The target is an XRE-family HTH domain transcriptional regulator from Eubacteriales.

Target sequence: MKLGEKIKLVRKHRGLTQRELGERLHLDGNAANRIAQYESGFRTPKESRTKDIAKALNVREENFFTRAETPEDIIRLMIWYDWEHGCGGSVPIDTILLFDNFEEVEKLLKEWYSQKEKLRTRKITGAEYLEWMLQ

Starting binder: MTVEEYIESLRDEKVEEIIKSVPKEKLEEADEETLRTAAAILIFHEKYKDIKEVPDEDEEDFLPYIFKLLDEIAKR

Co-folded model of the target and the binder:
């Protein structure tokens, strides 16, 4: 998912208009048009602006970057890929056996497995699952 | 290294080196595709841990490969 598409997804998930998001960013002039340009990919926000967008949307900034600093970052890339492709993928839960030096990987994989089961059994909505992804 | 060369390395010497470092008890609990999936995650992390943004084309090659391995596990 391209950055602009992800900004649009999360903005809509928060129930914000482009104007309202632009106002949170203190954009002068035509705030809605500037947000529309980011969302279409006509303009790419710089890193500092992307962090401000994440703050304005009240989500972890890592959602808007493709990072691999930790194995958890890779798991989060997989979570987003699965979302983009209809949430039909398997969670690699058995790999926990091989990540015993990575407490955060085990925690994340267990959370992901649990959230996927709740989604499959309709205990949570797609919006609630997306909210968990954004934390 | 090209993205294709990196993906191929997940199937060869580097993957096997990582698998050899795993305690035997854990190897007996994990099947081959599980080991390859874990190794792929660790190799990708090691390659990109010092880079601020993973290039789009590298991500686009890696993620389908991982989910192919997961699909092979699910078919058993």

All structures and binding outcomes here come from computation, with no experimental measurement behind them.

The first variant, L35E/V54L, appeared in the prediction to impair binding severely, and the model could no longer place the binder reliably. Binder Leu35 had rested against target Leu98, while Val54, in a binder loop, had formed a backbone hydrogen bond with target Thr66. Glutamate may have been a poor partner for a leucine, or the longer residue at 54 may have disturbed the loop pairing.

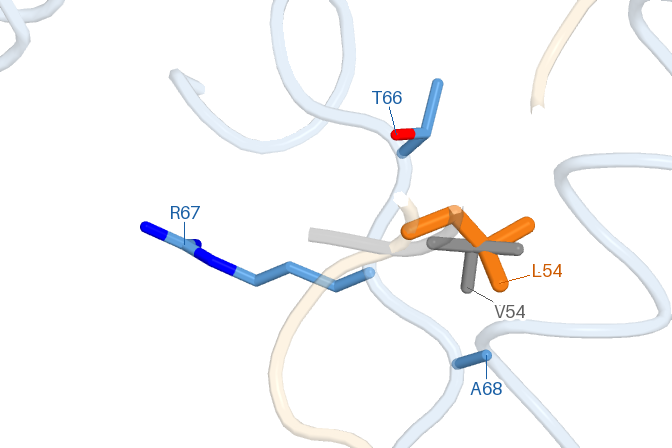
V54L beside target Thr66, Arg67 and Ala68, with the old side chain in gray, the new one in orange and target residues in blue. These views use one predicted model apiece and draw its polar contacts as dashes; the text goes by what most predictions agree on, which may be fewer bonds.

T37F/D50H made the binder far less sticky in the model, with no trustworthy pose. Thr37, on the binder's third helix, had touched target Thr95, whereas loop residue Asp50 had no steady partner. A phenyl ring might not fit where a small threonine sat, though the histidine could also have contributed.

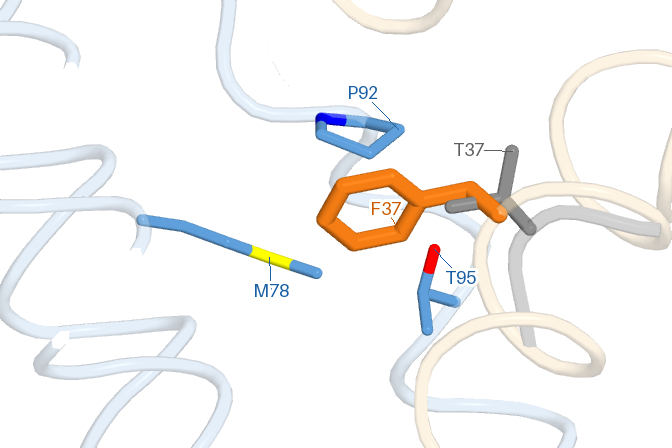
T37F with target Met78, Pro92 and Thr95.

With I66L/F67M, the binder was predicted to fall far short of the running best, still the starting design, and its placement became uncertain. Both positions lay on the binder's fourth helix. Ile66 had met target Met78, and Phe67 had spanned Met78, Tyr81, Asp82 and Gly89. Both replacements were still hydrophobic, suggesting that shape mattered at one or both positions.

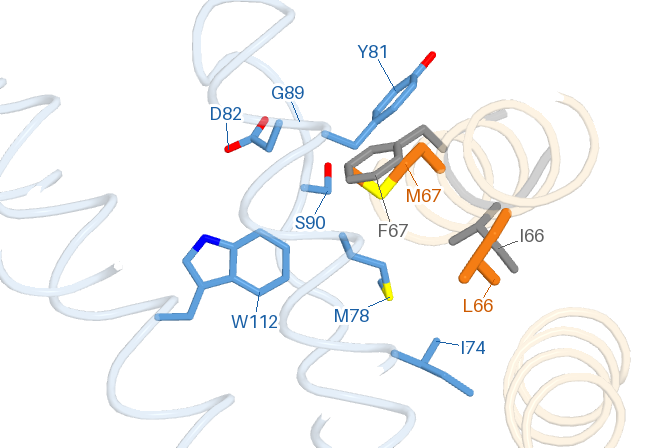
I66L/F67M among target residues including Met78, Tyr81, Asp82 and Gly89.

V54T/F67M probably weakened binding a great deal, according to a prediction that again found no dependable pose. Threonine kept the branched shape of binder Val54 but brought a hydroxyl next to target Thr66, and methionine replaced the broad ring of Phe67 with a flexible chain. F67M was a suspect after appearing in both this variant and the previous one, but neither isolated it.

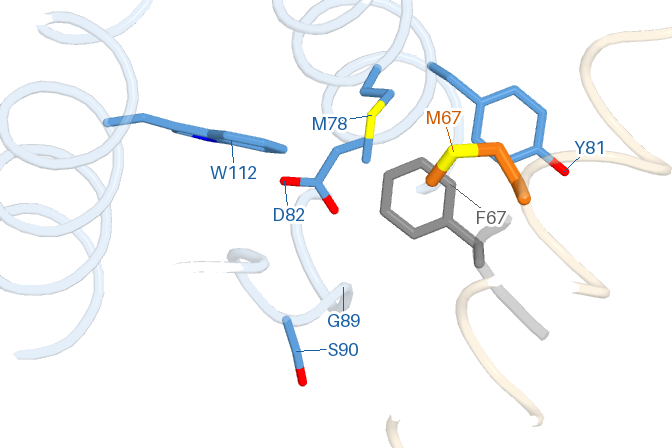
F67M, overlaid on the earlier design's pose, with target Met78, Tyr81, Gly89 and Trp112.

For the L70R variant, predicted binding strength shrank sharply, and no clear complex emerged. Leu70, a turn beyond Phe67 on the binder, had lain against target Ser90 and Pro92. Proline's ring offers a nonpolar surface that suits leucine, and a long, charged arginine was probably hard to accommodate there.

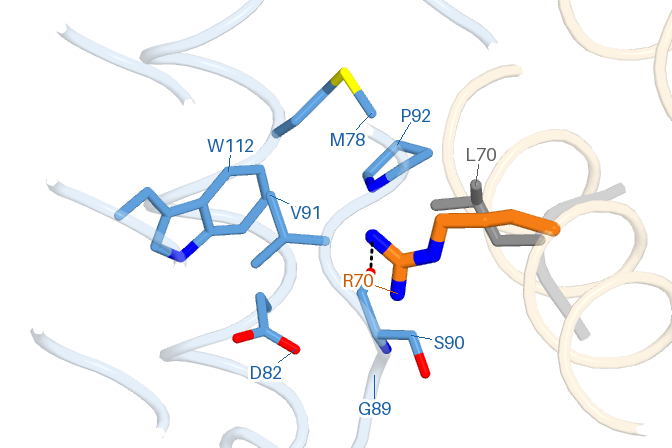
L70R near target Gly89, Ser90, Val91 and Pro92.

E59Q/A74K appeared to improve modelled binding, and it became the running best. On the binder's fourth helix, Gln59 leaned on target Thr66 as the glutamate had, and Lys74 only grazed Ser90, like the alanine before it. Elsewhere, binder Lys49 gained contact with target Glu69 and Phe67 reached Trp112, while Ile41 lost Met78 and Val54 lost its packing against Thr66. Both edits made the binder less negative, which may have suited the acidic target residues around the site, but neither could be credited alone.

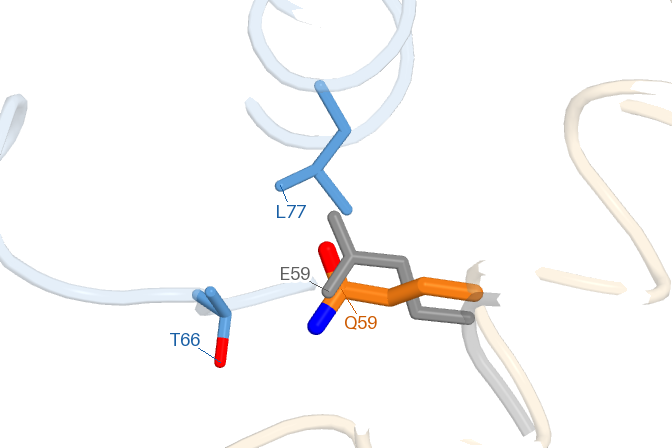
E59Q next to target Thr66 and Leu77.

Added to that design, A30V made the binder stickier in the prediction and was carried forward in the new running best. Binder position 30, in the loop before the third helix, touched target Leu98 both before and after. Valine's two extra carbons plausibly covered more of that leucine. The recent contact between binder Lys49 and target Glu69 disappeared, so it was evidently not needed for the gain.

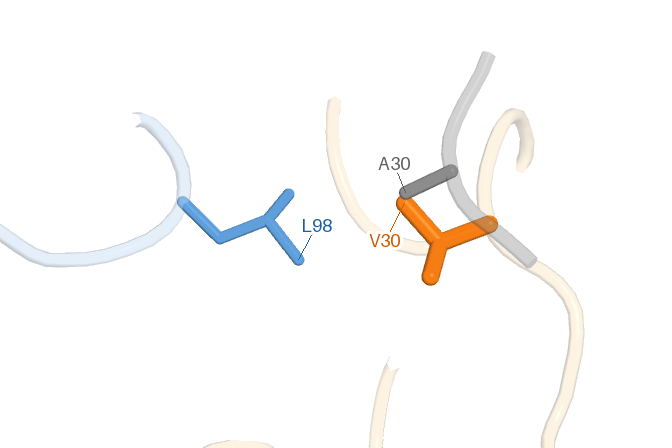
A30V beside target Leu98.

With K26R included, the binder was expected to track the running best closely, and the edit was not kept. In the running best, Lys26 on the binder's second helix only brushed target Leu97. Arginine settled against Leu97 and Asp100 and formed a salt bridge with the latter. That may have earned little because an exposed charge pair competes with water.

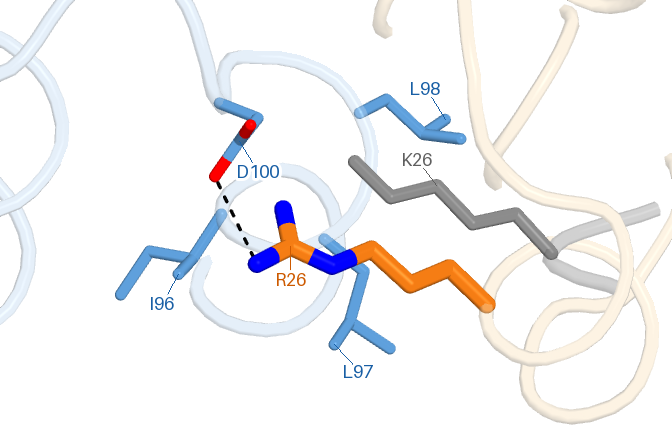
K26R with target Ile96, Leu97, Leu98 and Asp100.

D56E probably impaired binding badly, as the model lost any reliable placement. Binder Asp56, at the start of the fourth helix, had made only glancing contact with target Met1 and Lys2, too little to explain the result. Aspartate often caps the beginning of a helix, and the longer glutamate may have done that job less well.

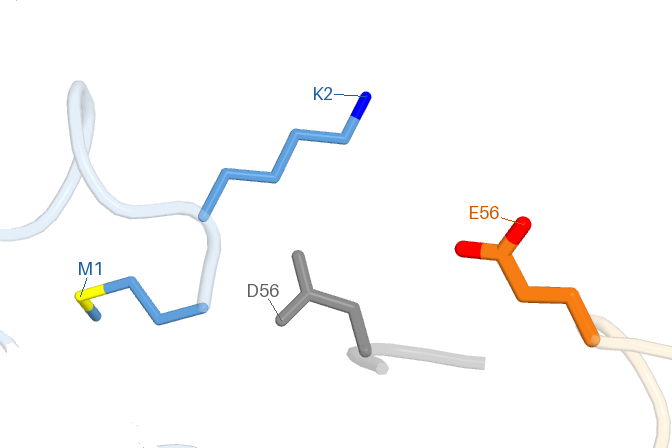
D56E, overlaid on the earlier design's pose, near target Met1 and Lys2.

For the A38I variant, computed binding strength fell steeply. Ala38, on the binder's third helix, had nestled among target Thr95, Leu98 and Phe99, and isoleucine touched the same residues. The contacts alone did not explain the drop, but a bulky, branched side chain may have crowded a space that a methyl group already filled.

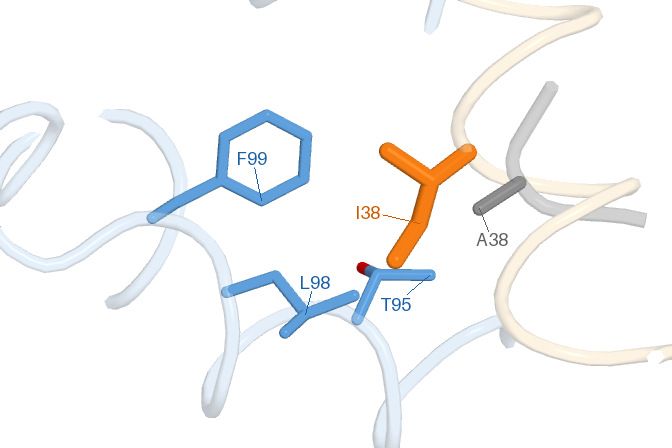
A38I against target Thr95, Leu98 and Phe99.

F67Q appeared to impair predicted binding. Binder Phe67 had contacted target Met78, Tyr81, Asp82, Gly89 and Trp112, whereas glutamine kept only Tyr81 and Gly89. A smaller, polar side chain presumably could not replace the ring against methionine and tryptophan. This single edit supported a role for the ring, although its penalty was milder than those of the paired variants containing F67M.

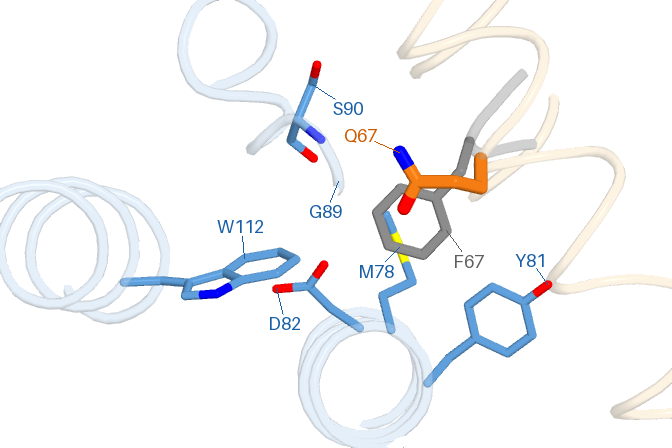
F67Q among target residues including Met78, Tyr81, Gly89 and Trp112.

K26R/E29K left the modelled binder about as sticky as the running best, which stayed in place. This time binder Arg26 merely skimmed target Leu97 through Asp100, without a salt bridge, and position 29 had no steady partner as either glutamate or lysine. The second helix seemed peripheral, and extra positive charge there brought no evident benefit.

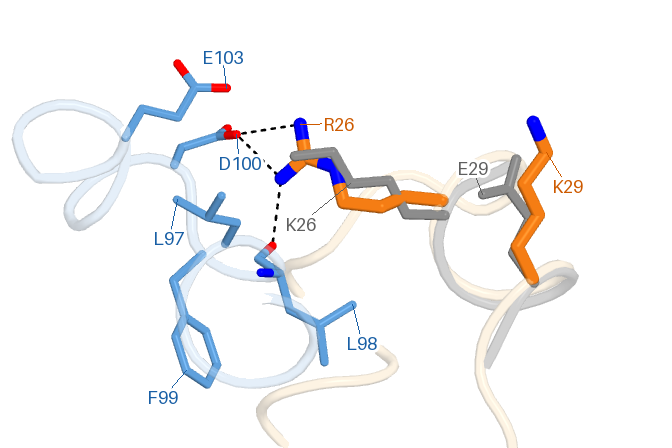
K26R/E29K near target Leu97, Leu98, Phe99, Asp100 and Glu103.

Carrying Y48I, the binder was predicted to underperform the running best by a wide margin, and its pose became unreliable. Tyr48, late in the binder's third helix, had only light contact with target Ala68, which hardly accounted for such a loss. The ring may instead have supported the binder's own fold and the neighboring loop that paired with target Thr66.

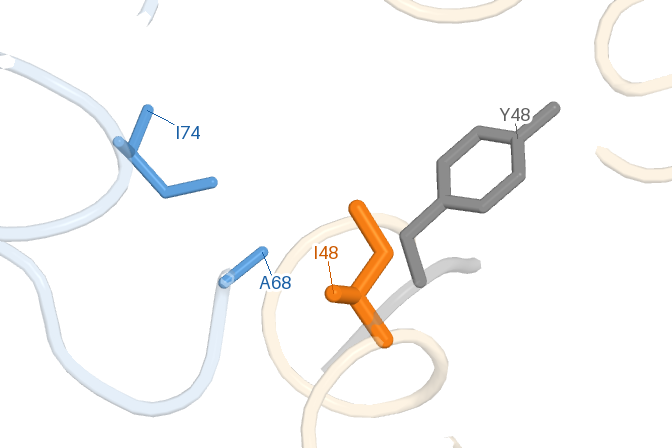
Y48I beside target Ala68 and Ile74.

A38G/E53D probably cost a great deal of binding, going by the model. Without its methyl group, binder position 38 lost target Leu98 and scarcely reached Thr95 and Phe99. In the binder's loop, Glu53 had lain against target Phe65 and hydrogen-bonded to both the backbone and side chain of Thr66, but the shorter aspartate kept only the backbone bond. Either retreat could have mattered, as could glycine's tendency to loosen a helix.

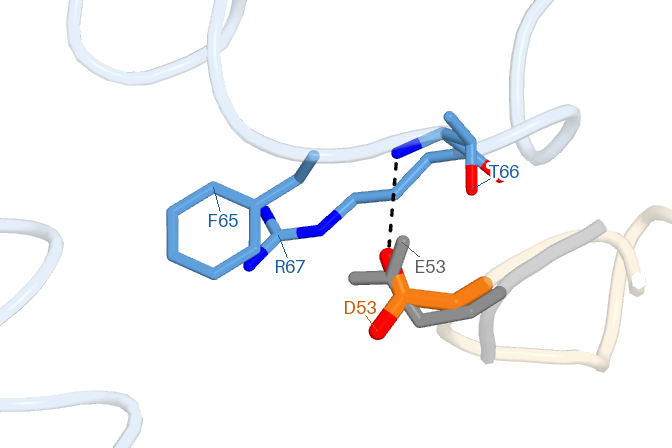
E53D with target Phe65, Thr66 and Arg67.

For the I41F/L42Y variant, predicted binding strength dropped heavily. On the binder's third helix, Ile41 had lightly touched target Ile74, Pro92 and Thr95, and phenylalanine now pressed against Ile74, Ile75 and Met78. However, Tyr42 lost the contact that leucine had made with target Phe99, and binder His45 lost its hydrogen bond to the backbone of Ala68. The larger rings may have shifted the helix, gaining packing in one place at the expense of others.

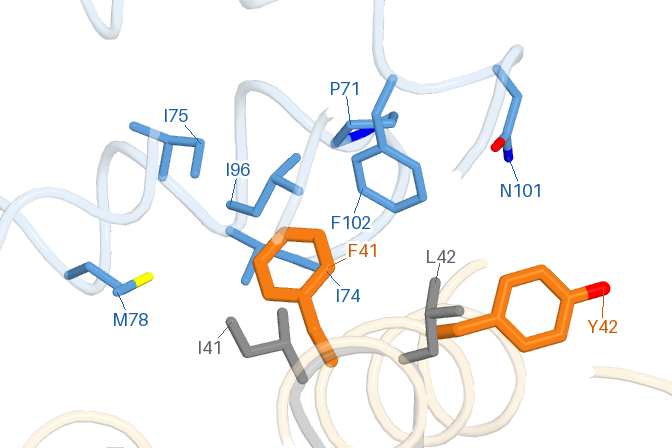
I41F/L42Y among target residues including Ile74, Ile75, Met78 and Phe102.

L42I/L63D appeared to impair binding severely in the computation, leaving no credible pose. Binder Leu42 had sat against target Phe99, and Leu63, on the fourth helix, against Tyr81. Aspartate was a poor chemical match for an aromatic face, and isoleucine's different branching could have spoiled the fit at 42. The variant did not separate these possibilities.

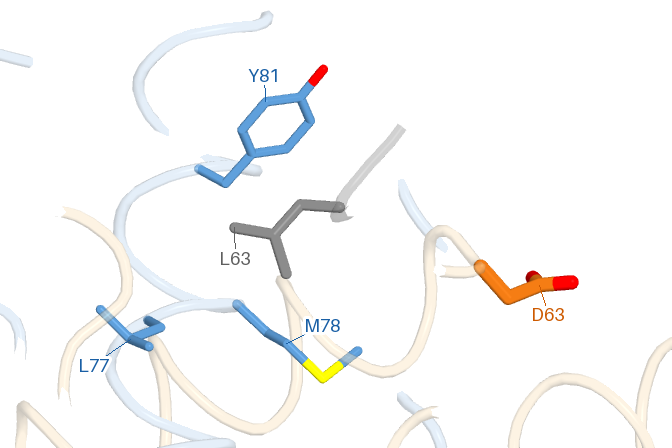
L63D, overlaid on the earlier design's pose, with target Leu77, Met78 and Tyr81.

The best design overall was A30V/E59Q/A74K, which had a confidently modelled interface and was predicted to bind far better than the start.

Final binder: MTVEEYIESLRDEKVEEIIKSVPKEKLEEVDEETLRTAAAILIFHEKYKDIKEVPDEDQEDFLPYIFKLLDEIKKR

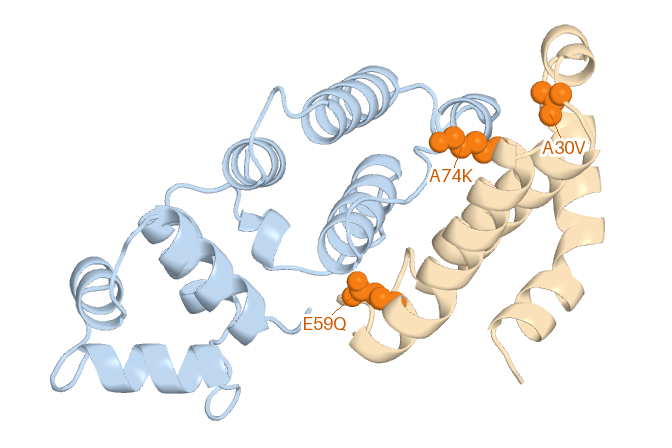
The final complex, with the target in pale blue, the binder in pale orange and side chains that differ from the start as orange spheres.

The predictions favored a binder with closely fitted hydrophobic side chains in two areas. Against target Thr95, Leu98 and Phe99, they preferred valine to alanine at binder position 30 and a small alanine at 38, with Thr34, Thr37 and Leu42 alongside. On the fourth helix, they favored an aromatic Phe67 against target Met78, Tyr81 and Trp112, and a nonpolar Leu70 on Pro92. Binder Leu63 and Pro64 also covered target Tyr81, and Phe44 met Ile74 and Leu77.

Polar contacts completed the modelled interface. Binder His45 bonded to the backbone of target Ala68 and Glu69, Lys52 paired with Glu47, Glu53 and Val54 held Thr66, and Asp71 bonded to Ser90. Gln59 and Lys74 were favored as a pair, while added contacts or charge at 26 and 29 made little difference.

The predictions argued against extra bulk at 38, a polar residue at 67 and arginine at 70. They also favored keeping Tyr48 and Asp56, where even a slight contact with the target did not mean that a position was free to change.